Mutating a nanobody against a glutaredoxin domain

A surface made largely of threonine, serine and exposed backbone, with a few greasy side chains among them, poses a mixed chemical problem: a binder must cover the nonpolar parts without leaving polar groups short of hydrogen bonds. The target here was such a protein, a glutaredoxin domain-containing protein from an unclassified Candidatus Peregrinibacteria. All structures and binding outcomes below were predicted by computation, and none came from an experiment.

Target sequence: MSIDLYTTPTCGYCKQLKAVLQEKKIAYVAHDVTTSEKDFNVMQEATNGGTSVPVTVIDKGTPKQQVAVGFDDAMALLKLS

Starting nanobody: QVQLVESGGGLVQAGGSLRLSCAASGSDAVIYTMGWYRQAPGKQRELVAAIKIFGTPDYADSVKGRFTLSRDNAKNTVYLQMNSLKPEDTAVYYCNVGPERDYWGQGTQVTVSS

Predicted complex (target, then binder):
């Protein structure tokens, strides 16, 4: 299972989600969409044009890929709620 | 809620320069467009300059070549460098972020004396 987070540096819920994953020792890769147009475009494609962060992508690039928008949906998708 | 903190206004002689800044905070979304509008007494508010997160600035014709807009995406901060200022640039300058949720700053006064 891979976890890719699409975040901004100023996003409070992004910081909260990272803190939860770090505390539970769950591996993830964070992408700052403010410094990478490529990563911003990936986020846009995954969310059909959304701008809300964080965006969580599970098993990126596979047929099993899943996407959650926002902290609560990420927690539910990861079964941490 | 997005909060906007504007700074850099003031009084300057014609031909002088000012640099305005506006920092946006409190957003759990990518702020797509940031920019500046201005309003002189008795006039309608008009666009001065705007920039998209990975785009180039757009300017009102009246300020092209004199004003430069730039953006620090990581800080959600936009800067307006105003050179060769004229008395007709005198106005309250408002920071704006949008387009999804229009947020406006409180405004900062720019006064250009002749």
């Amino acid at each position: 299972m891979s976890i890719d987070l699409y975040t901004t540096p100023t996003c409070g819920y992004c910081k909260q989600l990272k803190a939860v994953l770090q505390e539970k020792k769950i591996a993830y890769v964070a992408h700052d969409v403010t410094t990478s147009e490529k990563d911003f475009n990936v986020m846009q494609e995954a969310t059909n044009g959304g701008t809300s962060v964080p965006v969580t992508v599970i098993d990126k690039g596979t047929p099993k890929q899943q996407v959650a928008v926002g902290f609560d949906d990420a927690m539910a998708l990861l079964k941490l709620s | 809620q997005v909060q906007l903190v504007e700074s850099g206004g003031g009084l300057v002689q014609a031909g002088g320069s000012l640099r305005l800044s506006c920092a946006a905070s409190g957003s759990d979304a990518v702020i797509y467009t940031m920019g500046w509008y201005r309003q002189a007494p008795g006039k309608q508010r008009e666009l001065v300059a705007a920039i998209k997160i990975f785009g180039t600035p757009d300017y009102a014709d009246s300020v092209k070549g004199r004003f430069t807009l730039s953006r620090d995406n990581a800080k959600n901060t936009v800067y307006l460098q105003m050179n060769s200022l004229k008395p007709e640039d005198t106005a309250v300058y408002y920071c704006n972020v949008g387009p999804e949720r229009d947020y406006w700053g409180q405004g900062t006064q720019v006064t250009v004396s002749s």

Residues are numbered sequentially along each chain, not by an antibody scheme. Every mutation was made in the nanobody, on the best design so far, called the baseline.

Trial 1 combined S27N and D28M in CDR1, and the modelled interaction got weaker. Asp28 had hydrogen-bonded to the backbone of target Gly12, packed against Tyr13 and made a backbone-to-backbone bond with Val53. Methionine only grazed Val53, while position 27 stayed peripheral. Losing the aspartate's contacts was the likelier cause, though the pair could not establish that.

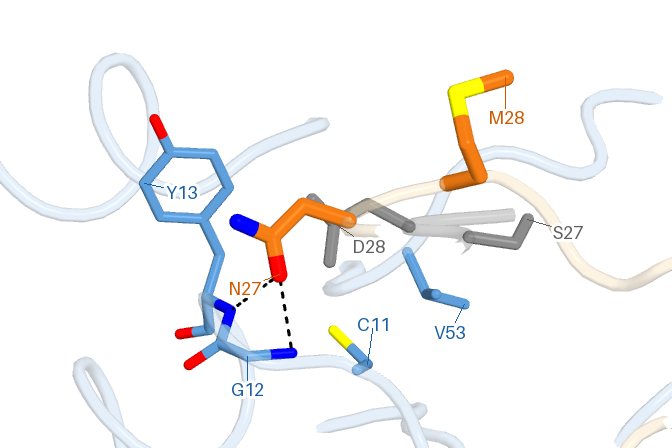
D28M and S27N near target Cys11, Gly12, Tyr13 and Val53, with old side chains gray, new ones orange and target residues blue. Each close-up shows one of several predicted models, with close polar atoms joined by dashes; the text goes by what most predictions agree on, which may be fewer bonds.

In trial 2, I53T in CDR2 made the modelled interaction much weaker. Ile53 had only brushed target Val33 and Thr34, yet threonine left no reliable pose. Such light contacts did not explain the loss; the larger nonpolar side chain may have supported the loop.

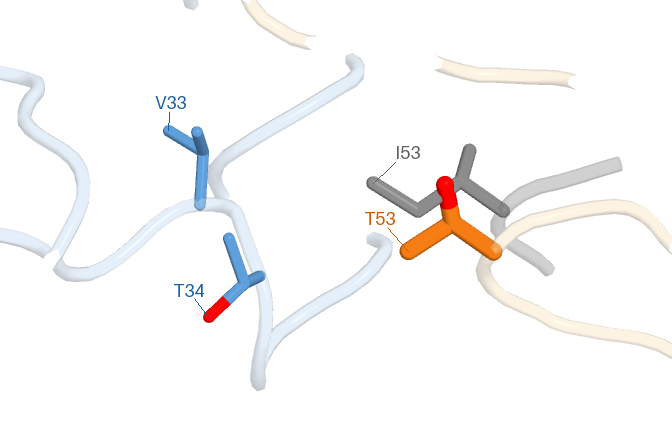
I53T beside target Val33 and Thr34.

D28R, in trial 3, weakened the modelled interaction. Arginine kept the contacts with target Tyr13 and Val53, and binder Ala29 gained packing on target Thr51, but the bond to Gly12 disappeared. A carboxylate can accept hydrogen bonds from backbone NH groups, which neither arginine nor methionine does well.

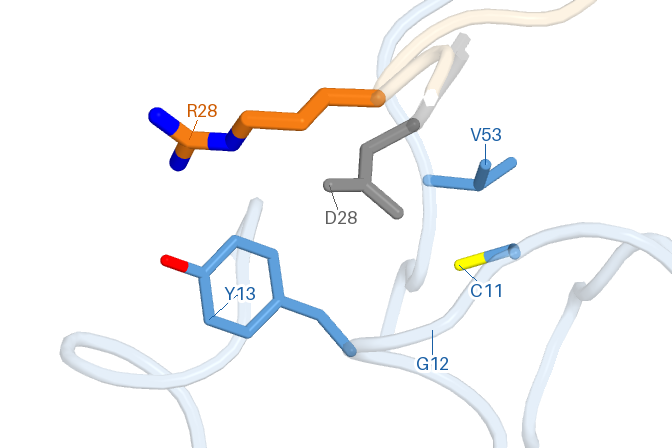
D28R with target Cys11, Gly12, Tyr13 and Val53.

Trial 4 introduced Y32I in CDR1, and the modelled interaction got stronger. Tyrosine had packed on target Phe40, whereas isoleucine packed on both Phe40 and Thr51. A compact, branched side chain apparently fitted better against the aromatic ring and the threonine together. This became the baseline.

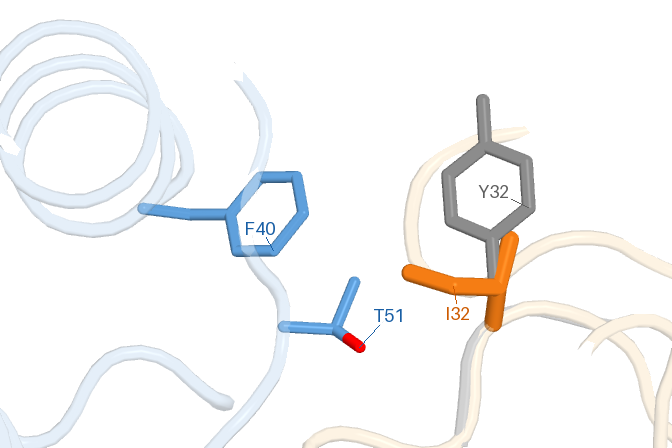
Y32I beside target Phe40 and Thr51.

With D102E in CDR3, trial 5 left the modelled interaction essentially unchanged. Neither acid held a steady contact with the target, and new packing of binder Pro99 on target Thr51 brought no clear benefit. The mutation was not kept.

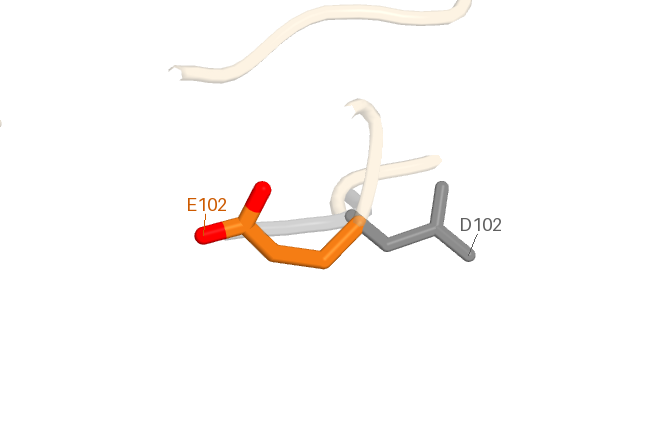
D102E, with no target residue close enough to draw.

Trial 6, F54A in CDR2, gave a far weaker modelled interaction. Phe54 had lain against target Thr34, Ser36, Glu37 and Phe40, where a loop meets a helix. With alanine no dependable pose emerged, presumably because a methyl group could not cover that broad surface.

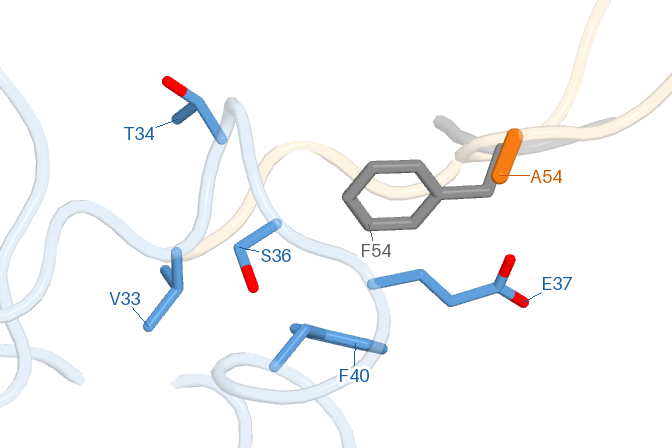
F54A laid onto the earlier pose, with target Val33, Thr34, Ser36, Glu37 and Phe40.

S27N alone, in trial 7, made little difference to the modelled interaction and was set aside. Both side chains merely skimmed target Thr10 and Cys11, although binder Asp28 gained packing on Cys11 and backbone bonds to Gly12 and Tyr13 relative to this baseline. The result pointed to D28M as the costly half of trial 1.

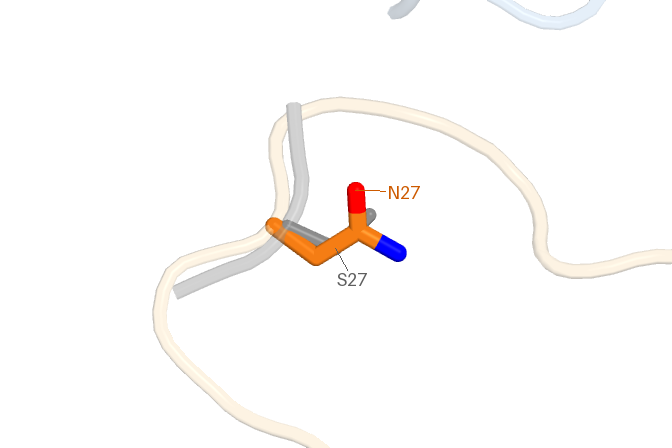
S27N, with no target residue close enough to draw.

Trial 8 paired A29S with T56S, and the modelled interaction held level. Serine at 29 touched target Thr51, Ser52 and Val53 as lightly as alanine had, and position 56 had no steady contact with either residue. These small changes seemed tolerated, but the baseline stayed.

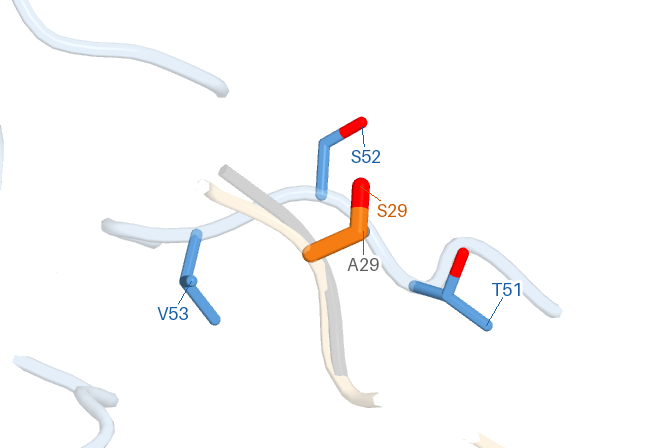
A29S near target Thr51, Ser52 and Val53.

A29Q and V30H together, in trial 9, weakened the modelled interaction greatly. Val30 had packed on target Phe40 and bonded through its backbone to Thr51. In a shifted pose, His30 lay on Pro9 and Thr34, and Gln29 grazed Thr10. Binder Asp28 lost its bond to target Val53, and framework Asn73 lost hold of target Thr34. New contacts, from binder Ile32 to target Thr8 and binder Lys52 to target Phe40 and Gln44, did not compensate. One or both larger side chains probably failed to fit the original arrangement.

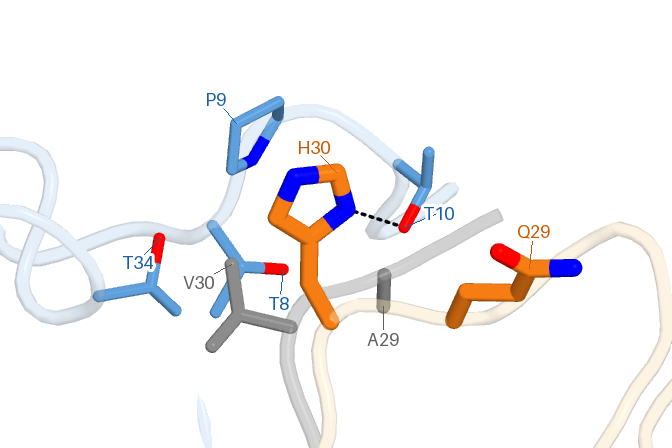
V30H and A29Q with target Thr8, Pro9, Thr10 and Thr34, the old binder laid onto the new pose.

Trial 10 brought V30S and F54D, and the modelled interaction became much weaker. No credible pose remained. Two nonpolar partners of target Phe40 had turned small and polar, and the aspartate might also have been repelled by target Glu37. Their separate costs were unknown.

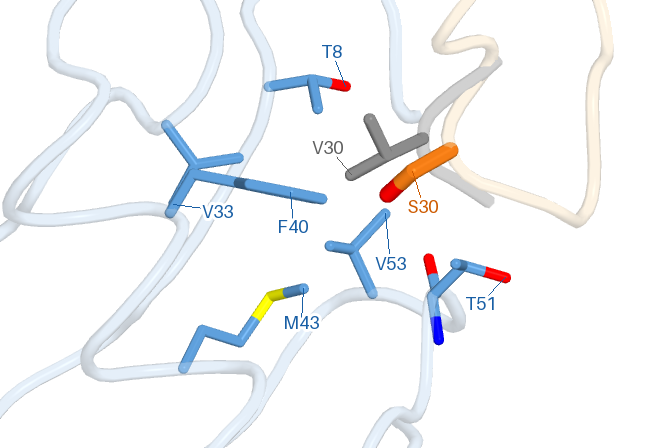
V30S laid onto the earlier pose, with target Thr8, Val33, Phe40, Met43, Thr51 and Val53.

The modelled interaction was about the same after S27Q and A29S in trial 11. Both positions kept their faint contacts, 27 with target Thr10 and Cys11, and 29 with Thr51 through Val53. Binder Asp28 gained the same contacts as in trial 7, again without clear benefit, and neither mutation was retained.

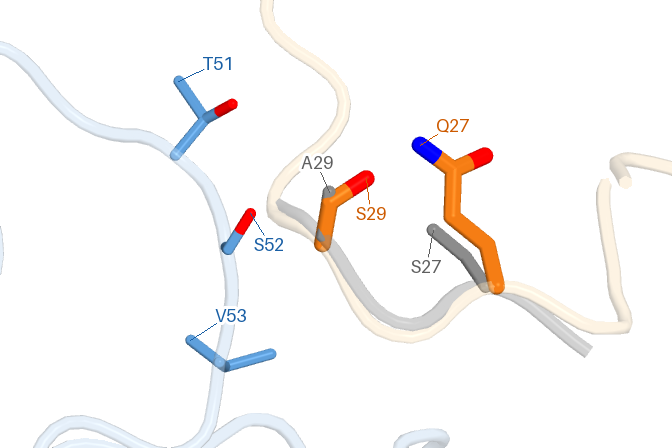
A29S and S27Q with target Thr51, Ser52 and Val53.

In trial 12, F54V sharply weakened the modelled interaction. The ring's packing from target Thr34 to Phe40 gave way to an uncertain pose. Valine is nonpolar too, so greasiness without the ring's reach and flat face seemed insufficient.

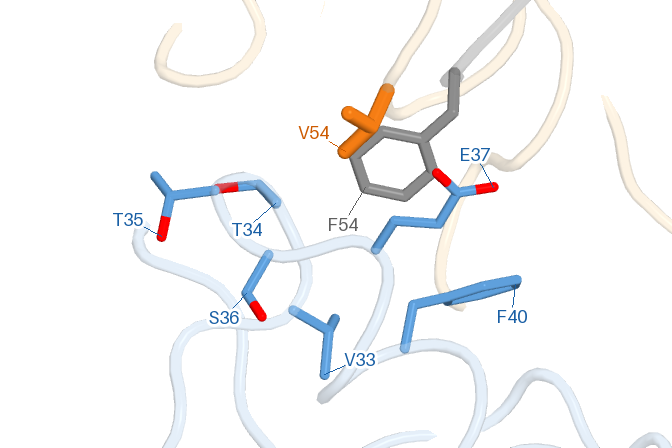
F54V beside target Val33 through Glu37 and Phe40.

Trial 13 combined F54V with R101P in CDR3, for a far weaker modelled interaction. Again the binder had no settled pose. Arg101 had made no steady target contact, and F54V alone had done comparable damage, so little could be learned about the proline.

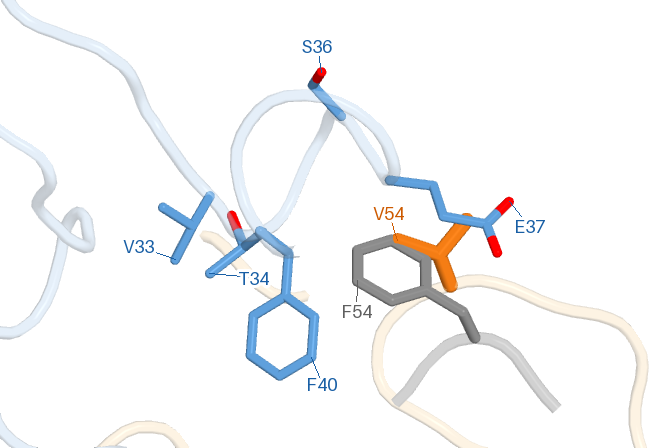
F54V with target Val33, Thr34, Ser36, Glu37 and Phe40.

V30F with F54Y, in trial 14, made the modelled interaction much weaker. Phe30 packed on target Thr8, Val33, Phe40, Met43, Thr51 and Val53, but lost valine's backbone bond to Thr51. Tyr54 hydrogen-bonded to the target backbone from Val33 to Ser36 and still packed on Glu37 and Phe40. Binder Ser27 gained a backbone bond to target Gly12, and Ile53 reached target Phe40. However, binder Asp28, Ile32 and Asn73 lost contacts with target Val53, Phe40 and Thr34, respectively. The added bulk may have bought new contacts by displacing more useful ones, though neither mutation was tested alone.

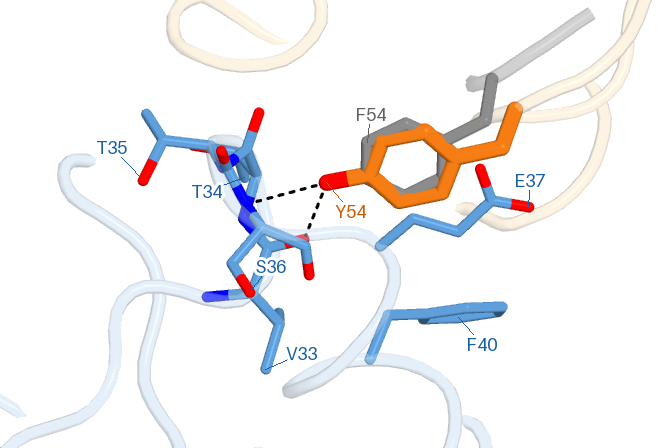
F54Y beside target Val33 through Glu37 and Phe40.

Trial 15 made V30Y and I32N, and the modelled interaction weakened severely. Tyr30 kept the backbone bond to target Thr51 and packed on Val33, Phe40 and Thr51, but Asn32 lost isoleucine's hold on Phe40 and Thr51. A polar amide probably suited that patch poorly, and crowding at 30 may have contributed.

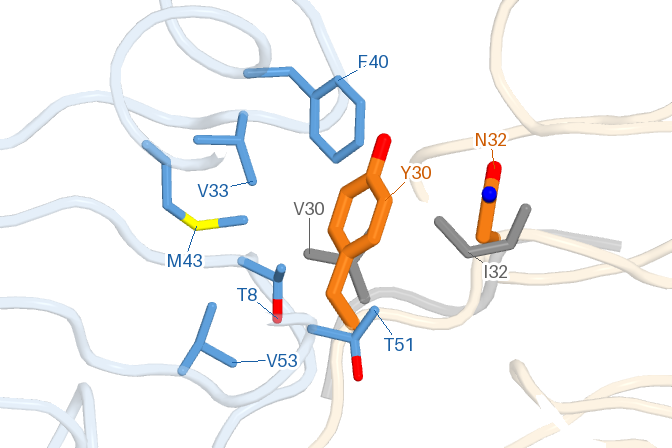
V30Y and I32N with target Thr8, Val33, Phe40, Met43, Thr51 and Val53.

F54T, in trial 16, also left a much weaker modelled interaction. No trustworthy pose was found. Like alanine and valine, threonine was presumably too short to span target Thr34 to Phe40, and its hydroxyl offered no rescue.

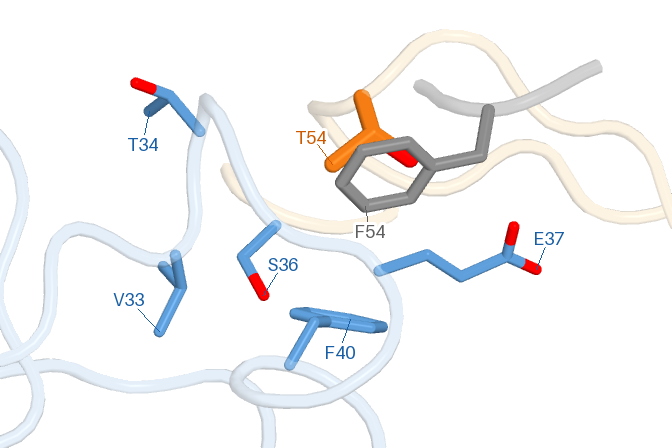
F54T with target Val33, Thr34, Ser36, Glu37 and Phe40.

Trial 17 joined I32Y to E100R, and the modelled interaction got far weaker. Restored Tyr32 packed only on target Phe40, and Arg100 lacked Glu100's packing on target Thr51, so Thr51 lost both partners. Trial 4 implied a cost for the reversal, and the arginine may have added to it.

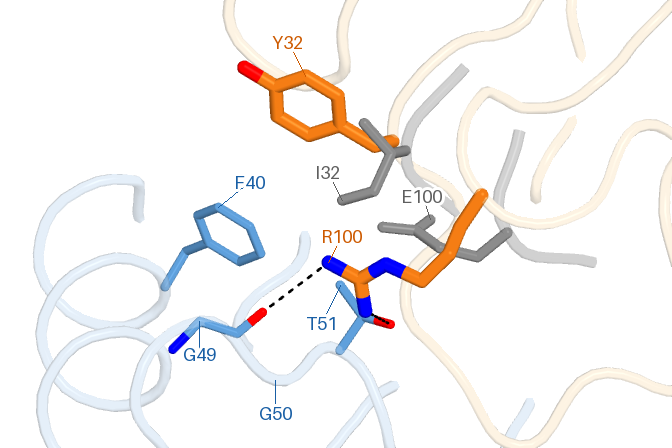
I32Y and E100R near target Phe40, Gly49, Gly50 and Thr51.

In trial 18, G98Y and E100G in CDR3 strengthened the modelled interaction. Neither new residue steadily touched the target, and Glu100's packing on Thr51 was lost. Elsewhere, binder Asp28 gained bonds to the backbone of target Gly12 and Tyr13, and binder Val30 gained packing on target Val33. Moving a flexible glycine within CDR3 may have helped CDR1 settle, although similar Asp28 gains had not helped earlier. Both mutations entered the baseline, with the credit undivided.

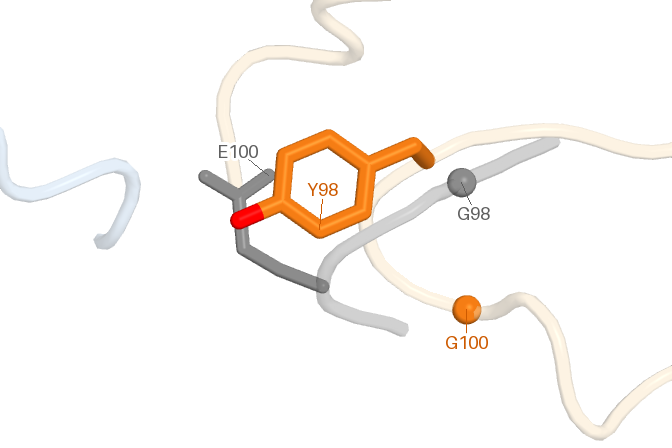
E100G and G98Y, the old binder laid onto the new pose, with no target residue close enough to draw.

Trial 19 applied S27Q and D102E, and the modelled interaction got stronger. Gln27 gave up serine's faint touch on target Thr10 and Cys11, position 102 still had no steady contact, and binder Ala29 lost packing on target Thr51. The contacts did not explain the gain, and both mutations had appeared in neutral trials on an earlier baseline. The pair was kept.

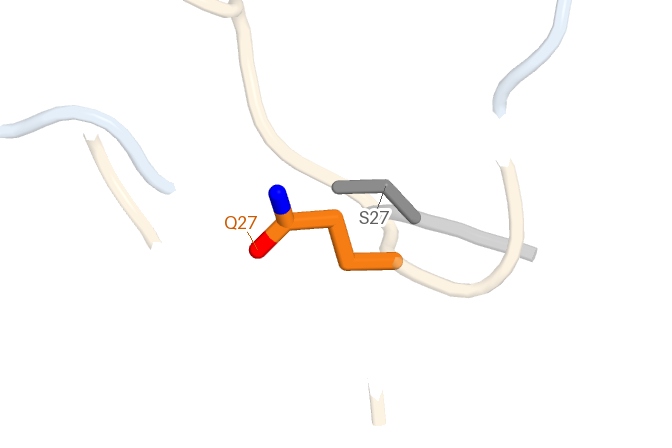
S27Q, with no target residue close enough to draw.

The best design therefore carried S27Q, Y32I, G98Y, E100G and D102E. Its modelled interaction was far stronger than that of the starting nanobody, and its interface was predicted with confidence.

Final nanobody: QVQLVESGGGLVQAGGSLRLSCAASGQDAVIITMGWYRQAPGKQRELVAAIKIFGTPDYADSVKGRFTLSRDNAKNTVYLQMNSLKPEDTAVYYCNVYPGREYWGQGTQVTVSS

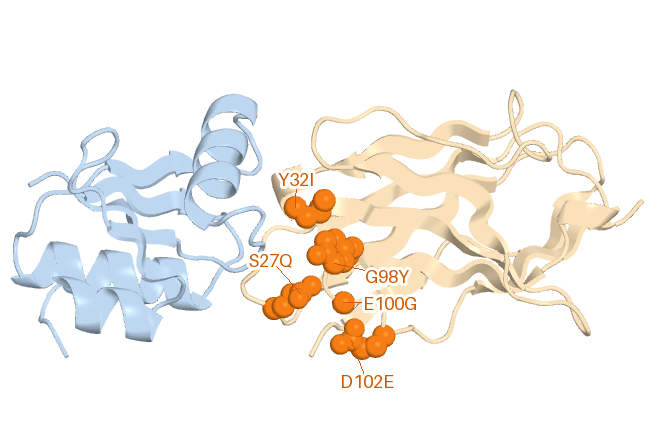
The whole final complex, target pale blue and binder pale orange, with side chains that differ from the start as orange spheres.

For this target, the predictions favored a nonpolar cluster around its Phe40. That meant binder Phe54 spread across target Thr34 to Glu37 and Phe40, Ile53 alongside, Val30 against target Val33, Phe40, Met43 and Thr51, and Ile32 bridging Phe40 and Thr51, with binder Pro99 also on Thr51. They favored aspartate at 28, facing the backbone of target Gly12 and Tyr13. Backbone bonds from binder 28 and 30 to target Val53 and Thr51 completed the site, along with framework Asn73 and Asn76, never varied, on target Thr34 and Thr10.

The predictions disfavored small residues at 54, threonine at 53, tyrosine at 32 and arginine or methionine at 28. Bulky or polar replacements at 30 also fared badly, though always in pairs. Positions 27, 29 and 56 tolerated modest changes, and CDR3 offered room for indirect gains, but extra contacts alone were no guide to stronger predicted binding.